Side-chain substitutions in a minibinder against a YCII-related protein

The site on this YCII-related domain-containing protein from Hyphomicrobiales poses a mixed chemical problem. Its helices, strands and proline-rich loops place nonpolar side chains close to arginines, aspartates and backbone polar groups. A binder has to cover the nonpolar surface while paying for any water it strips from the polar groups. None of the binders here has been made or assayed, and all structures and binding outcomes are computed.

Target sequence: MAGNDGPRETTAPTIFHCRLIPPRPDFAFTLTEEERELMGRHADYLRGKLAEGTMILAGPVADPAGPWGLLILRVGSEAEARAVTDGDPVSNSGRGFRYEILPLISAIL

Starting binder, an 87-residue minibinder: SLAGVKLSEEARKKLVKIFLEIRDYLEADNLEKAREVLEKYIESEEMKELLKGLYDYYIFNLVAFNGGEDPDKVYEEAKKKFAEVFN

Predicted starting complex, target first:
């Protein structure tokens, strides 16, 4: 066999629930100017991921315990999801943002 | 600035509940009811300012993620409704 048909990467794209946890529960009520500027860079980053088709949806969740950011990613693995969230300006800010990432068991789109 | 203001969990729950009711009336274009909710439940200027902060965050997210082809239009529409309700 002259071909190099190793195992094909054939799994369907996987959907990941990504929870962006801000540095404090009242973050959304009390942004500083510096935090507003950071959130602008964050939004630009996510808009790029939306345009690429990497991100399906983003939005703040009105959680009574403190609003947080939802991202729904369509990527091929948890490692790819982590790479996307690690690339977010908020993750590189040193300000205490965290991402929690979990795969969806199934999705209806 | 409001940065550094620490809100109890009870205060955050109250503000989110009020925000969601006002937001629902805004989305239904019922600005009169939205204003009535604000006037009924806001007990202090500090509480009103915190709710404005959450609305600022909401408008920011509308423009950033739902502005689509015309983010200026999304911003102006949201700001108009905000001004009508919050003066």
């Amino acid at each position: 066999m002259a071909g190099n048909d190793g195992p094909r990467e054939t799994t369907a794209p996987t959907i990941f629930h990504c929870r962006l946890i801000p540095p404090r529960p009242d973050f959304a009520f009390t942004l500083t100017e510096e935090e507003r500027e950071l959130m602008g860079r964050h939004a630009d980053y996510l808009r790029g991921k939306l345009a690429e088709g990497t991100m399906i949806l983003a939005g703040p969740v009105a959680d009574p315990a403190g609003p947080w950011g939802l991202l729904i990613l369509r990527v091929g693995s948890e490692a790819e999801a982590r790479a996307v969230t690690d690339g977010d300006p908020v993750s590189n800010s040193g300000r205490g943002f965290r991402y929690e990432i979990l795969p969806l068991i199934s999705a209806i789109l | 600035s409001l940065a550094g203001v620490k809100l109890s969990e009870e205060a955050r729950k109250k503000l989110v509940k009020i925000f969601l009711e006002i937001r629902d009336y805004l989305e239904a274009d019922n600005l009169e009811k939205a204003r009535e909710v604000l006037e009924k439940y806001i007990e202090s200027e500090e509480m009103k300012e915190l709710l404005k902060g959450l609305y600022d965050y909401y408008i920011f997210n509308l423009v950033a993620f739902n502005g689509g082809e015309d983010p200026d239009k999304v911003y102006e529409e949201a700001k108009k409704k905000f001004a009508e309700v919050f003066n």

The starting binder meets the target mainly through its first and third helices and its N-terminal loop. Each design modifies the best design so far and is compared with it. Substitutions always refer to the binder.

1. Ala3His alters the N-terminal loop, where alanine lies against target Thr32. In the prediction, the variant behaves as a binder equivalent to the starting design, which is retained. His3 finds no lasting partner, while binder Val5 gains contact with target Pro25. The loop appears able to trade one peripheral contact for another.

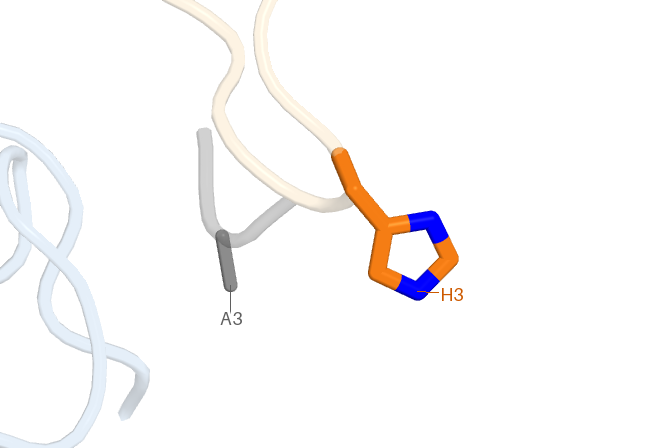
Ala3His, with the old binder overlaid on the new pose and no target residue close enough to draw; close-ups show old side chains in gray, new ones in orange and target residues in blue. Only one of the repeated predictions is pictured each time, with dashes for its possible hydrogen bonds; the discussion ignores those that don't recur across predictions.

2. Asp56Leu replaces a helix 3 aspartate that forms a salt bridge with target Arg36. The mutant is predicted to bind more avidly and becomes the best design so far. Leu56 itself has no steady target contact, but binder Tyr57 now reaches target Leu31, and binder Tyr75 packs against Arg36. The salt bridge may have barely repaid the cost of desolvating its charges, and leucine also suits a helix better than aspartate does.

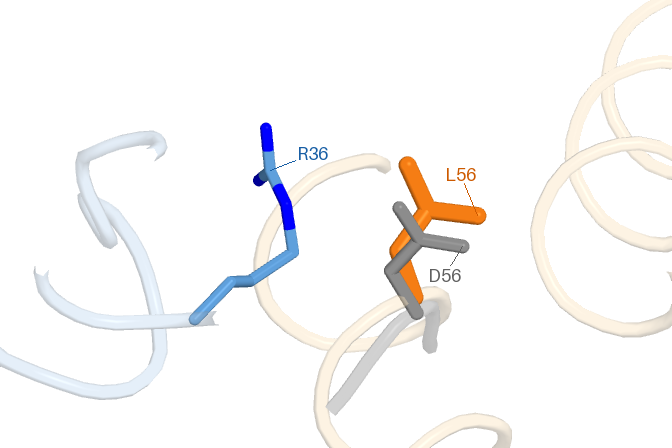
Asp56Leu, shown with target Arg36.

3. Val5Tyr and Phe65Val are introduced together. Val5, in the N-terminal loop, grazes target Asp26, while Phe65, in helix 3, packs against target Ala43 and Leu46. The variant is predicted to be affinity-lowering and is dropped. Tyr5 only brushes target Arg24 and Asp26, and Val65 only brushes target Leu50 and Ala58. Binder Leu54 gains a backbone hydrogen bond with target Ala28, but binder Tyr57 loses target Leu31. Removal of the aromatic ring is a plausible cause, although the substitutions cannot be separated here.

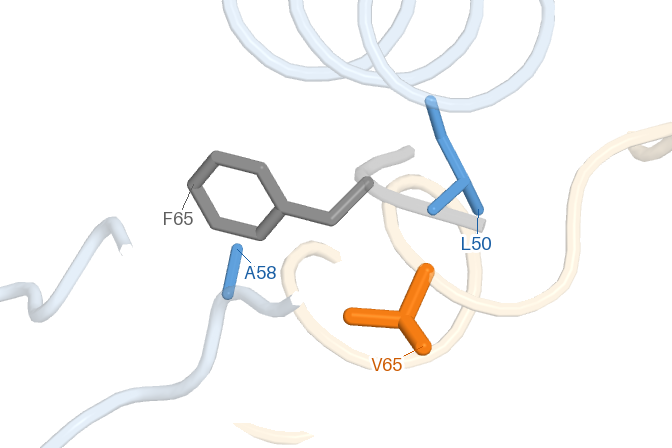
Phe65Val with target Leu50 and Ala58, the old binder overlaid on the new pose.

4. Tyr75Phe removes the hydroxyl from the helix 4 tyrosine that rests on target Arg36. Introduced into the best design so far, it produces a predicted loss in binding and is not kept. Phe75 makes no steady contact with the target, suggesting that the hydroxyl helps hold the ring beside the arginine.

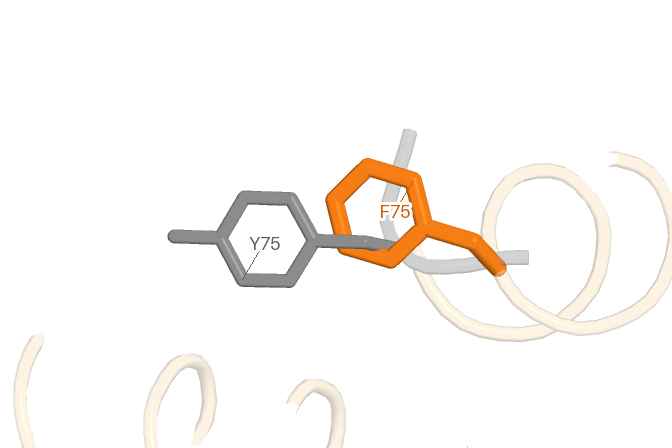
Tyr75Phe, with the old binder overlaid on the new pose and no target residue near enough to draw.

5. Ala64Leu enlarges a helix 3 residue whose backbone accepts a hydrogen bond from target Arg47. The variant behaves as a compromised binder in the model, so alanine stays. Leu64 packs against target Ala43 and Leu46, and the bond to Arg47 passes to the backbone of binder Val63. This shift suggests that the extra bulk changes how helix 3 sits against the target helix, at a cost that the new packing does not cover.

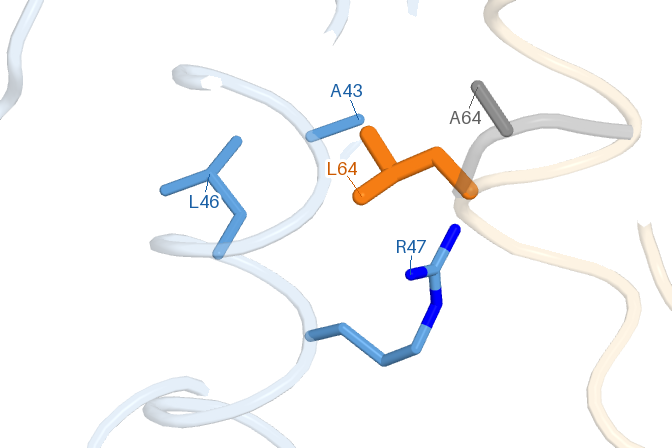
Ala64Leu, shown with target Ala43, Leu46 and Arg47.

6. Tyr75Trp places a larger ring at the helix 4 position that contacts target Arg36. The mutant is expected to bind less avidly than the best design so far and is discarded. Like phenylalanine, tryptophan fails to maintain the contact. Aromatic character alone therefore seems insufficient, and the particular reach and polar tip of tyrosine may matter.

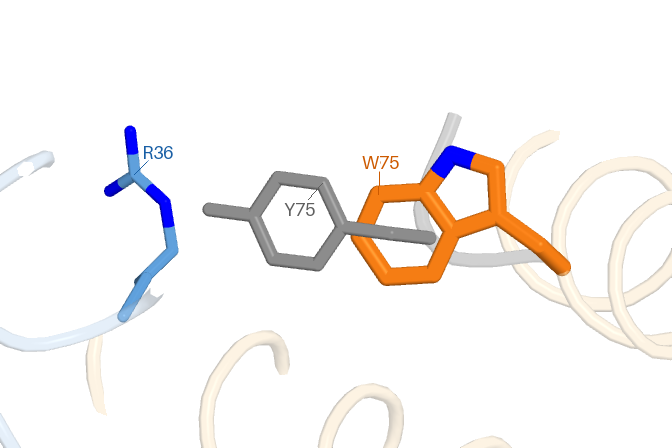
Tyr75Trp, shown with target Arg36.

7. Leu54Ser puts a small polar side chain in helix 3, where leucine packs against target Ala28 and Phe29. The variant is predicted to be strongly affinity-lowering and is rejected. No reliable bound arrangement emerges, so its contacts cannot be described. Serine probably leaves the phenylalanine ring poorly covered and brings a hydroxyl into nonpolar surroundings.

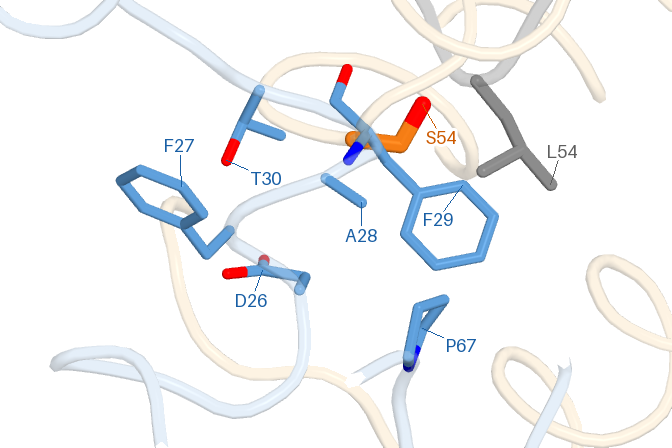
Leu54Ser, with the variant placed on the earlier design's pose beside target Asp26 through Thr30 and Pro67.

8. Leu54Ile substitutes an isomer for the same leucine, which lies on target Ala28 and Phe29. It produces a computed loss in binding, and leucine is retained. Ile54 preserves both contacts and adds a backbone-to-backbone hydrogen bond with Ala28, but binder Leu20 separates from target Ala62. Taken with the serine result, this suggests that shape matters as well as hydrophobicity, since isoleucine branches closer to the backbone and fits a helix less easily.

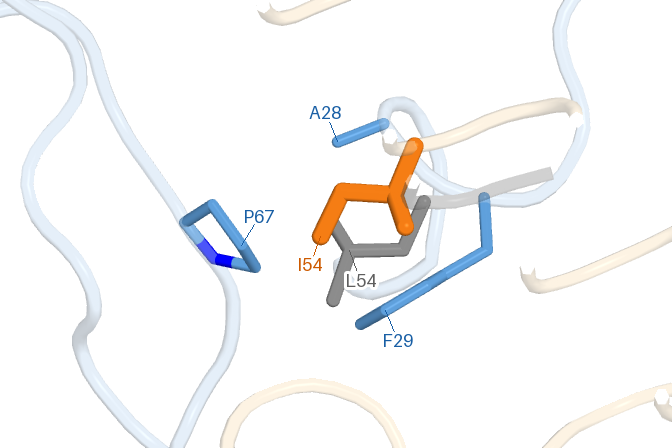
Leu54Ile, shown with target Ala28, Phe29 and Pro67.

9. Phe65Ile exchanges the helix 3 ring that packs against target Ala43 and Leu46 for a branched aliphatic group. The variant is modelled as a compromised binder and is set aside. Like valine before it, Ile65 only skims target Leu50 and Ala58. Helix 1 also readjusts. Binder Glu9 meets target Pro64, binder Arg12 gains a salt bridge with target Asp26 and moves its backbone partner from target Ala65 to Pro64, and binder Leu20 loses target Ala62. These changes apparently cannot compensate for a side chain too short to fill the ring's space.

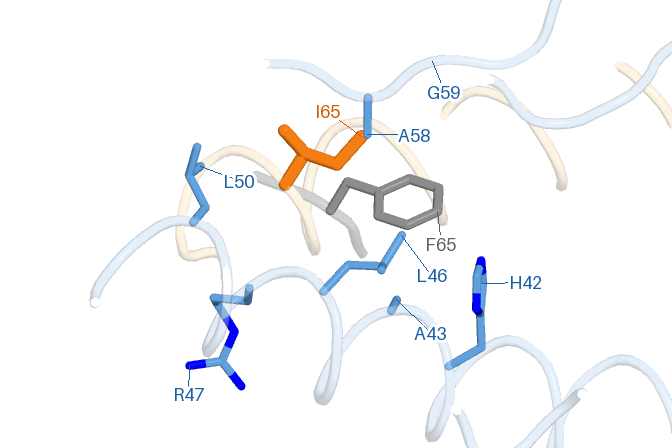
Phe65Ile, shown with target Ala43, Leu46, Leu50, Ala58 and neighbouring residues.

10. Lys6Gly and Leu20Met alter a loop lysine that grazes target Asp26 and a helix 1 leucine that packs against target Ala62. The double mutant is predicted to bind less avidly, and neither substitution is kept. Gly6 remains at the margin of Asp26, while Met20 makes only glancing contact with Ala62. A more flexible loop, looser packing or both could be responsible.

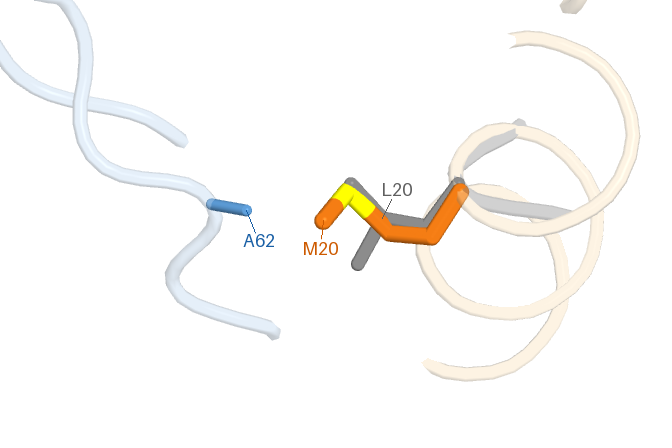
Leu20Met, shown with target Ala62.

11. Val5Arg introduces a positive charge at the loop position that lightly touches target Asp26. The variant is computed to be affinity-lowering, so valine remains. Arg5 forms no salt bridge and stays just as marginal, while binder Tyr75 loses its contact with target Arg36. The contacts do not explain this distant effect, but a nearby opposite charge evidently does not guarantee an ion pair.

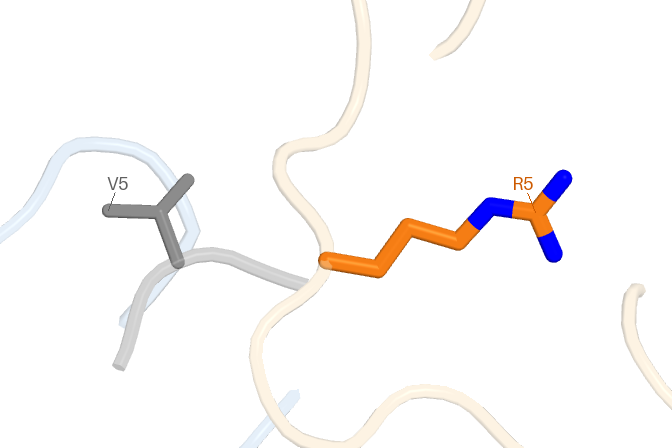
Val5Arg, with the old binder overlaid on the new pose and no target residue within drawing range.

12. Ser8Thr and Val16Ile each add a carbon atom. Ser8, just before helix 1, has no steady target contact, whereas Val16, within that helix, packs against target Ala62. Together they produce a predicted gain in binding, and both enter the best design so far. Thr8 stays off the target and Ile16 keeps Ala62. Binder Val5 gains target Thr30, Glu9 gains target Pro64, and Arg12 forms a salt bridge with target Asp26. Binder Arg12 also gives up its bond to the target Ala65 backbone, Leu20 loses target Ala62, and Tyr57 loses target Leu31. Helix 1 may be better seated, though neither substitution can be credited alone.

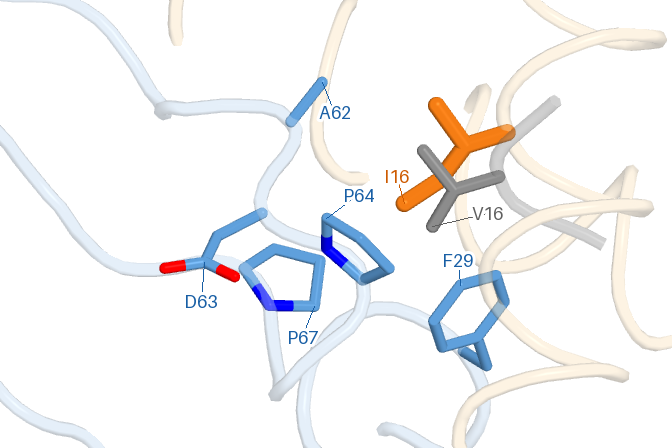
Val16Ile, shown with target Phe29, Ala62, Asp63, Pro64 and Pro67.

13. Ile16Val and Phe82Met shorten the residue on target Ala62 and replace a helix 4 phenylalanine that has no steady target contact. The variant behaves as a severely compromised binder in the prediction and is abandoned. Val16 still meets Ala62, and Met82 stays off the target. However, binder Leu2 and Val5 both lose target Thr30, and the salt bridge from binder Arg12 to target Asp26 disappears. Valine served in earlier designs, so the size of the loss may partly reflect disturbed internal packing around position 82, but this is not isolated.

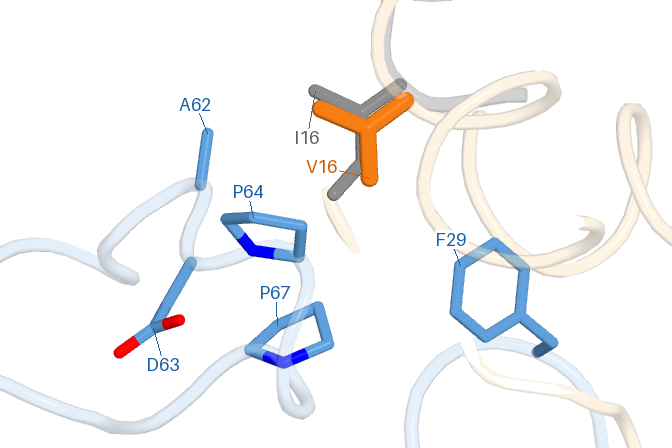
Ile16Val, shown with target Phe29, Ala62, Asp63, Pro64 and Pro67.

14. Glu49Leu and Ala64Val both lie in helix 3. Glu49 grazes target Phe29, and Ala64 now sits in light contact with target Ala43, Arg47 and Leu50. The mutant is expected to bind less avidly than the best design so far and is not adopted. Leu49 makes no lasting contact, and Val64 packs against Ala43. Binder Tyr57 regains target Leu31 but loses target Met39. As with leucine, bulk at position 64 may displace the helix, although Glu49Leu could contribute.

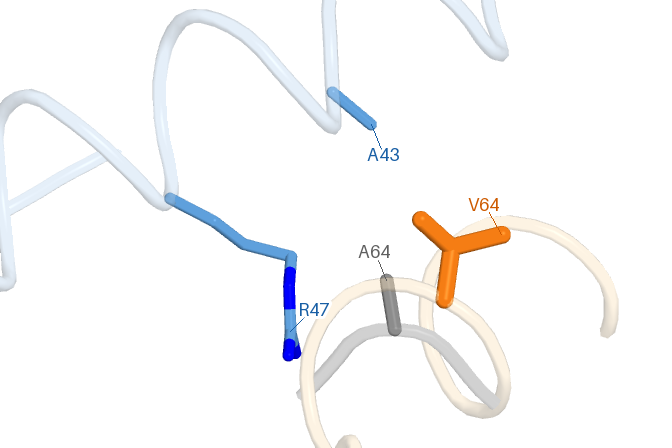
Ala64Val with target Ala43 and Arg47, the old binder overlaid on the new pose.

15. Arg12Ile and Glu49Ala remove two charges. Arg12, in helix 1, pairs with target Asp26, packs against target Phe29 and Pro64, and donates a hydrogen bond to the Pro64 backbone. Glu49 only brushes Phe29. The variant is predicted to be affinity-lowering, and both original residues stay. Ile12 packs against target Pro25, Phe29, Pro64 and Gly66 but cannot make the polar links, while Ala49 remains marginal. Binder Leu2 and Val5 lose target Thr30, and binder Leu7 loses its backbone hydrogen bond to Asp26. Loss of the arginine is the likelier cause, though it is not tested alone.

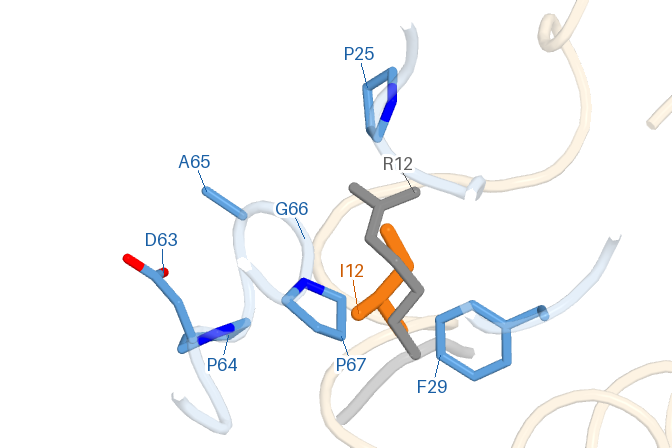
Arg12Ile, shown with target Pro25, Phe29 and Asp63 through Pro67.

16. Leu26Val shortens a helix 1 residue with no steady target contact. Introduced into the best design so far, it produces a computed gain in binding and is carried forward. Val26 also stays clear of the target, and no contacts change elsewhere. The interface does not explain the gain, which may arise within the binder's own fold.

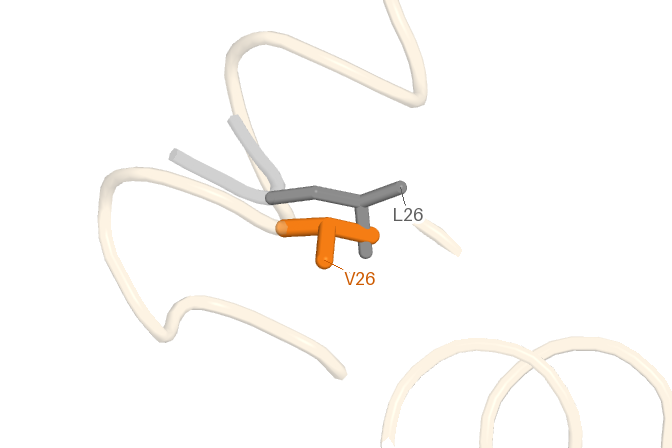
Leu26Val, with no target residue close enough to draw.

17. Arg35Lys and Glu39Lys alter helix 2, where neither residue has a steady target contact. The variant is modelled as a compromised binder, and the pair is dropped. Neither lysine engages the target, so the contacts offer no explanation. Replacing a potential ion pair, one helical turn apart, with two like charges might destabilize the helix.

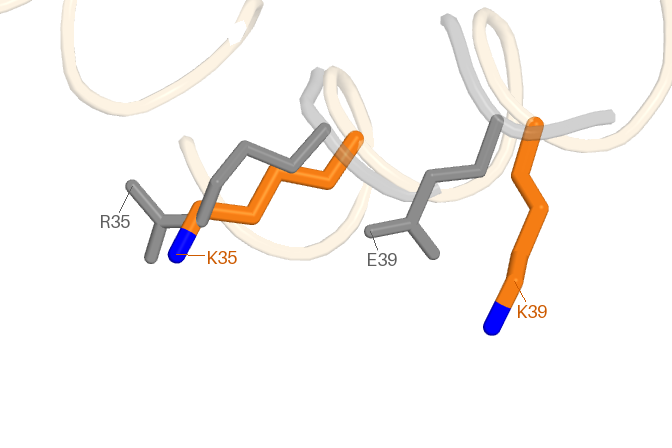
Arg35Lys and Glu39Lys, with no target residue near enough to show.

The best design overall is design 16, which carries Ser8Thr, Val16Ile, Leu26Val and Asp56Leu. It is predicted to bind far better than the starting binder, and its interface is modelled with confidence.

Final sequence: SLAGVKLTEEARKKLIKIFLEIRDYVEADNLEKAREVLEKYIESEEMKELLKGLYLYYIFNLVAFNGGEDPDKVYEEAKKKFAEVFN

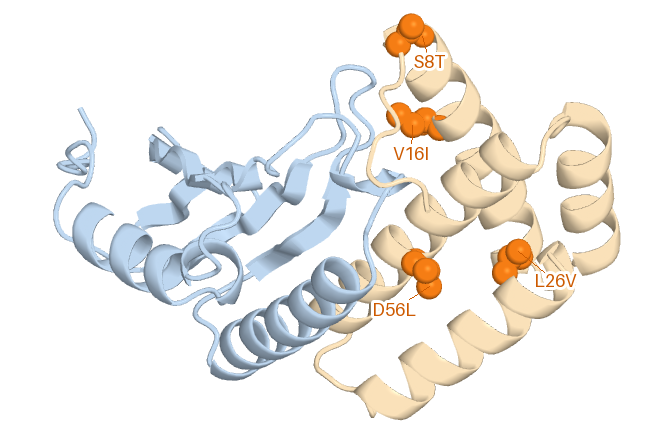
The final complex, with the target in pale blue, the binder in pale orange and side chains that differ from the start as orange spheres.

The predictions favor a nonpolar enclosure for target Phe29, built from binder Leu7, Leu15, Ile16, Leu50 and Leu54. Position 54 prefers leucine, with isoleucine faring worse and serine far worse. They also favor arginine at binder position 12, which packs against the target while linking its Asp26 to the backbone of its Pro64.

Along helix 3, the favored pattern combines aromatic rings with one small residue. Binder Tyr57 covers target Phe27, Ala28, Met39 and Pro60, binder Phe60 lies on target Arg36, Met39 and Gly40, and binder Phe65 finishes against target Ala58 and Gly59. Tyr57 and Phe60 are never varied, so their roles rest on contacts alone. Binder position 64 does best as alanine, facing target Ala43 and Leu46. Near target Arg36, leucine is preferred to aspartate at binder position 56. Tyrosine is preferred to the other rings tried at position 75, although its contact is absent from the final model.

The predictions argue against a small polar residue at position 54, added bulk at 64 and shorter branched side chains at 65. They also caution against choosing a charge merely because the target has an opposite one nearby, or assuming that residues away from the interface can be changed freely.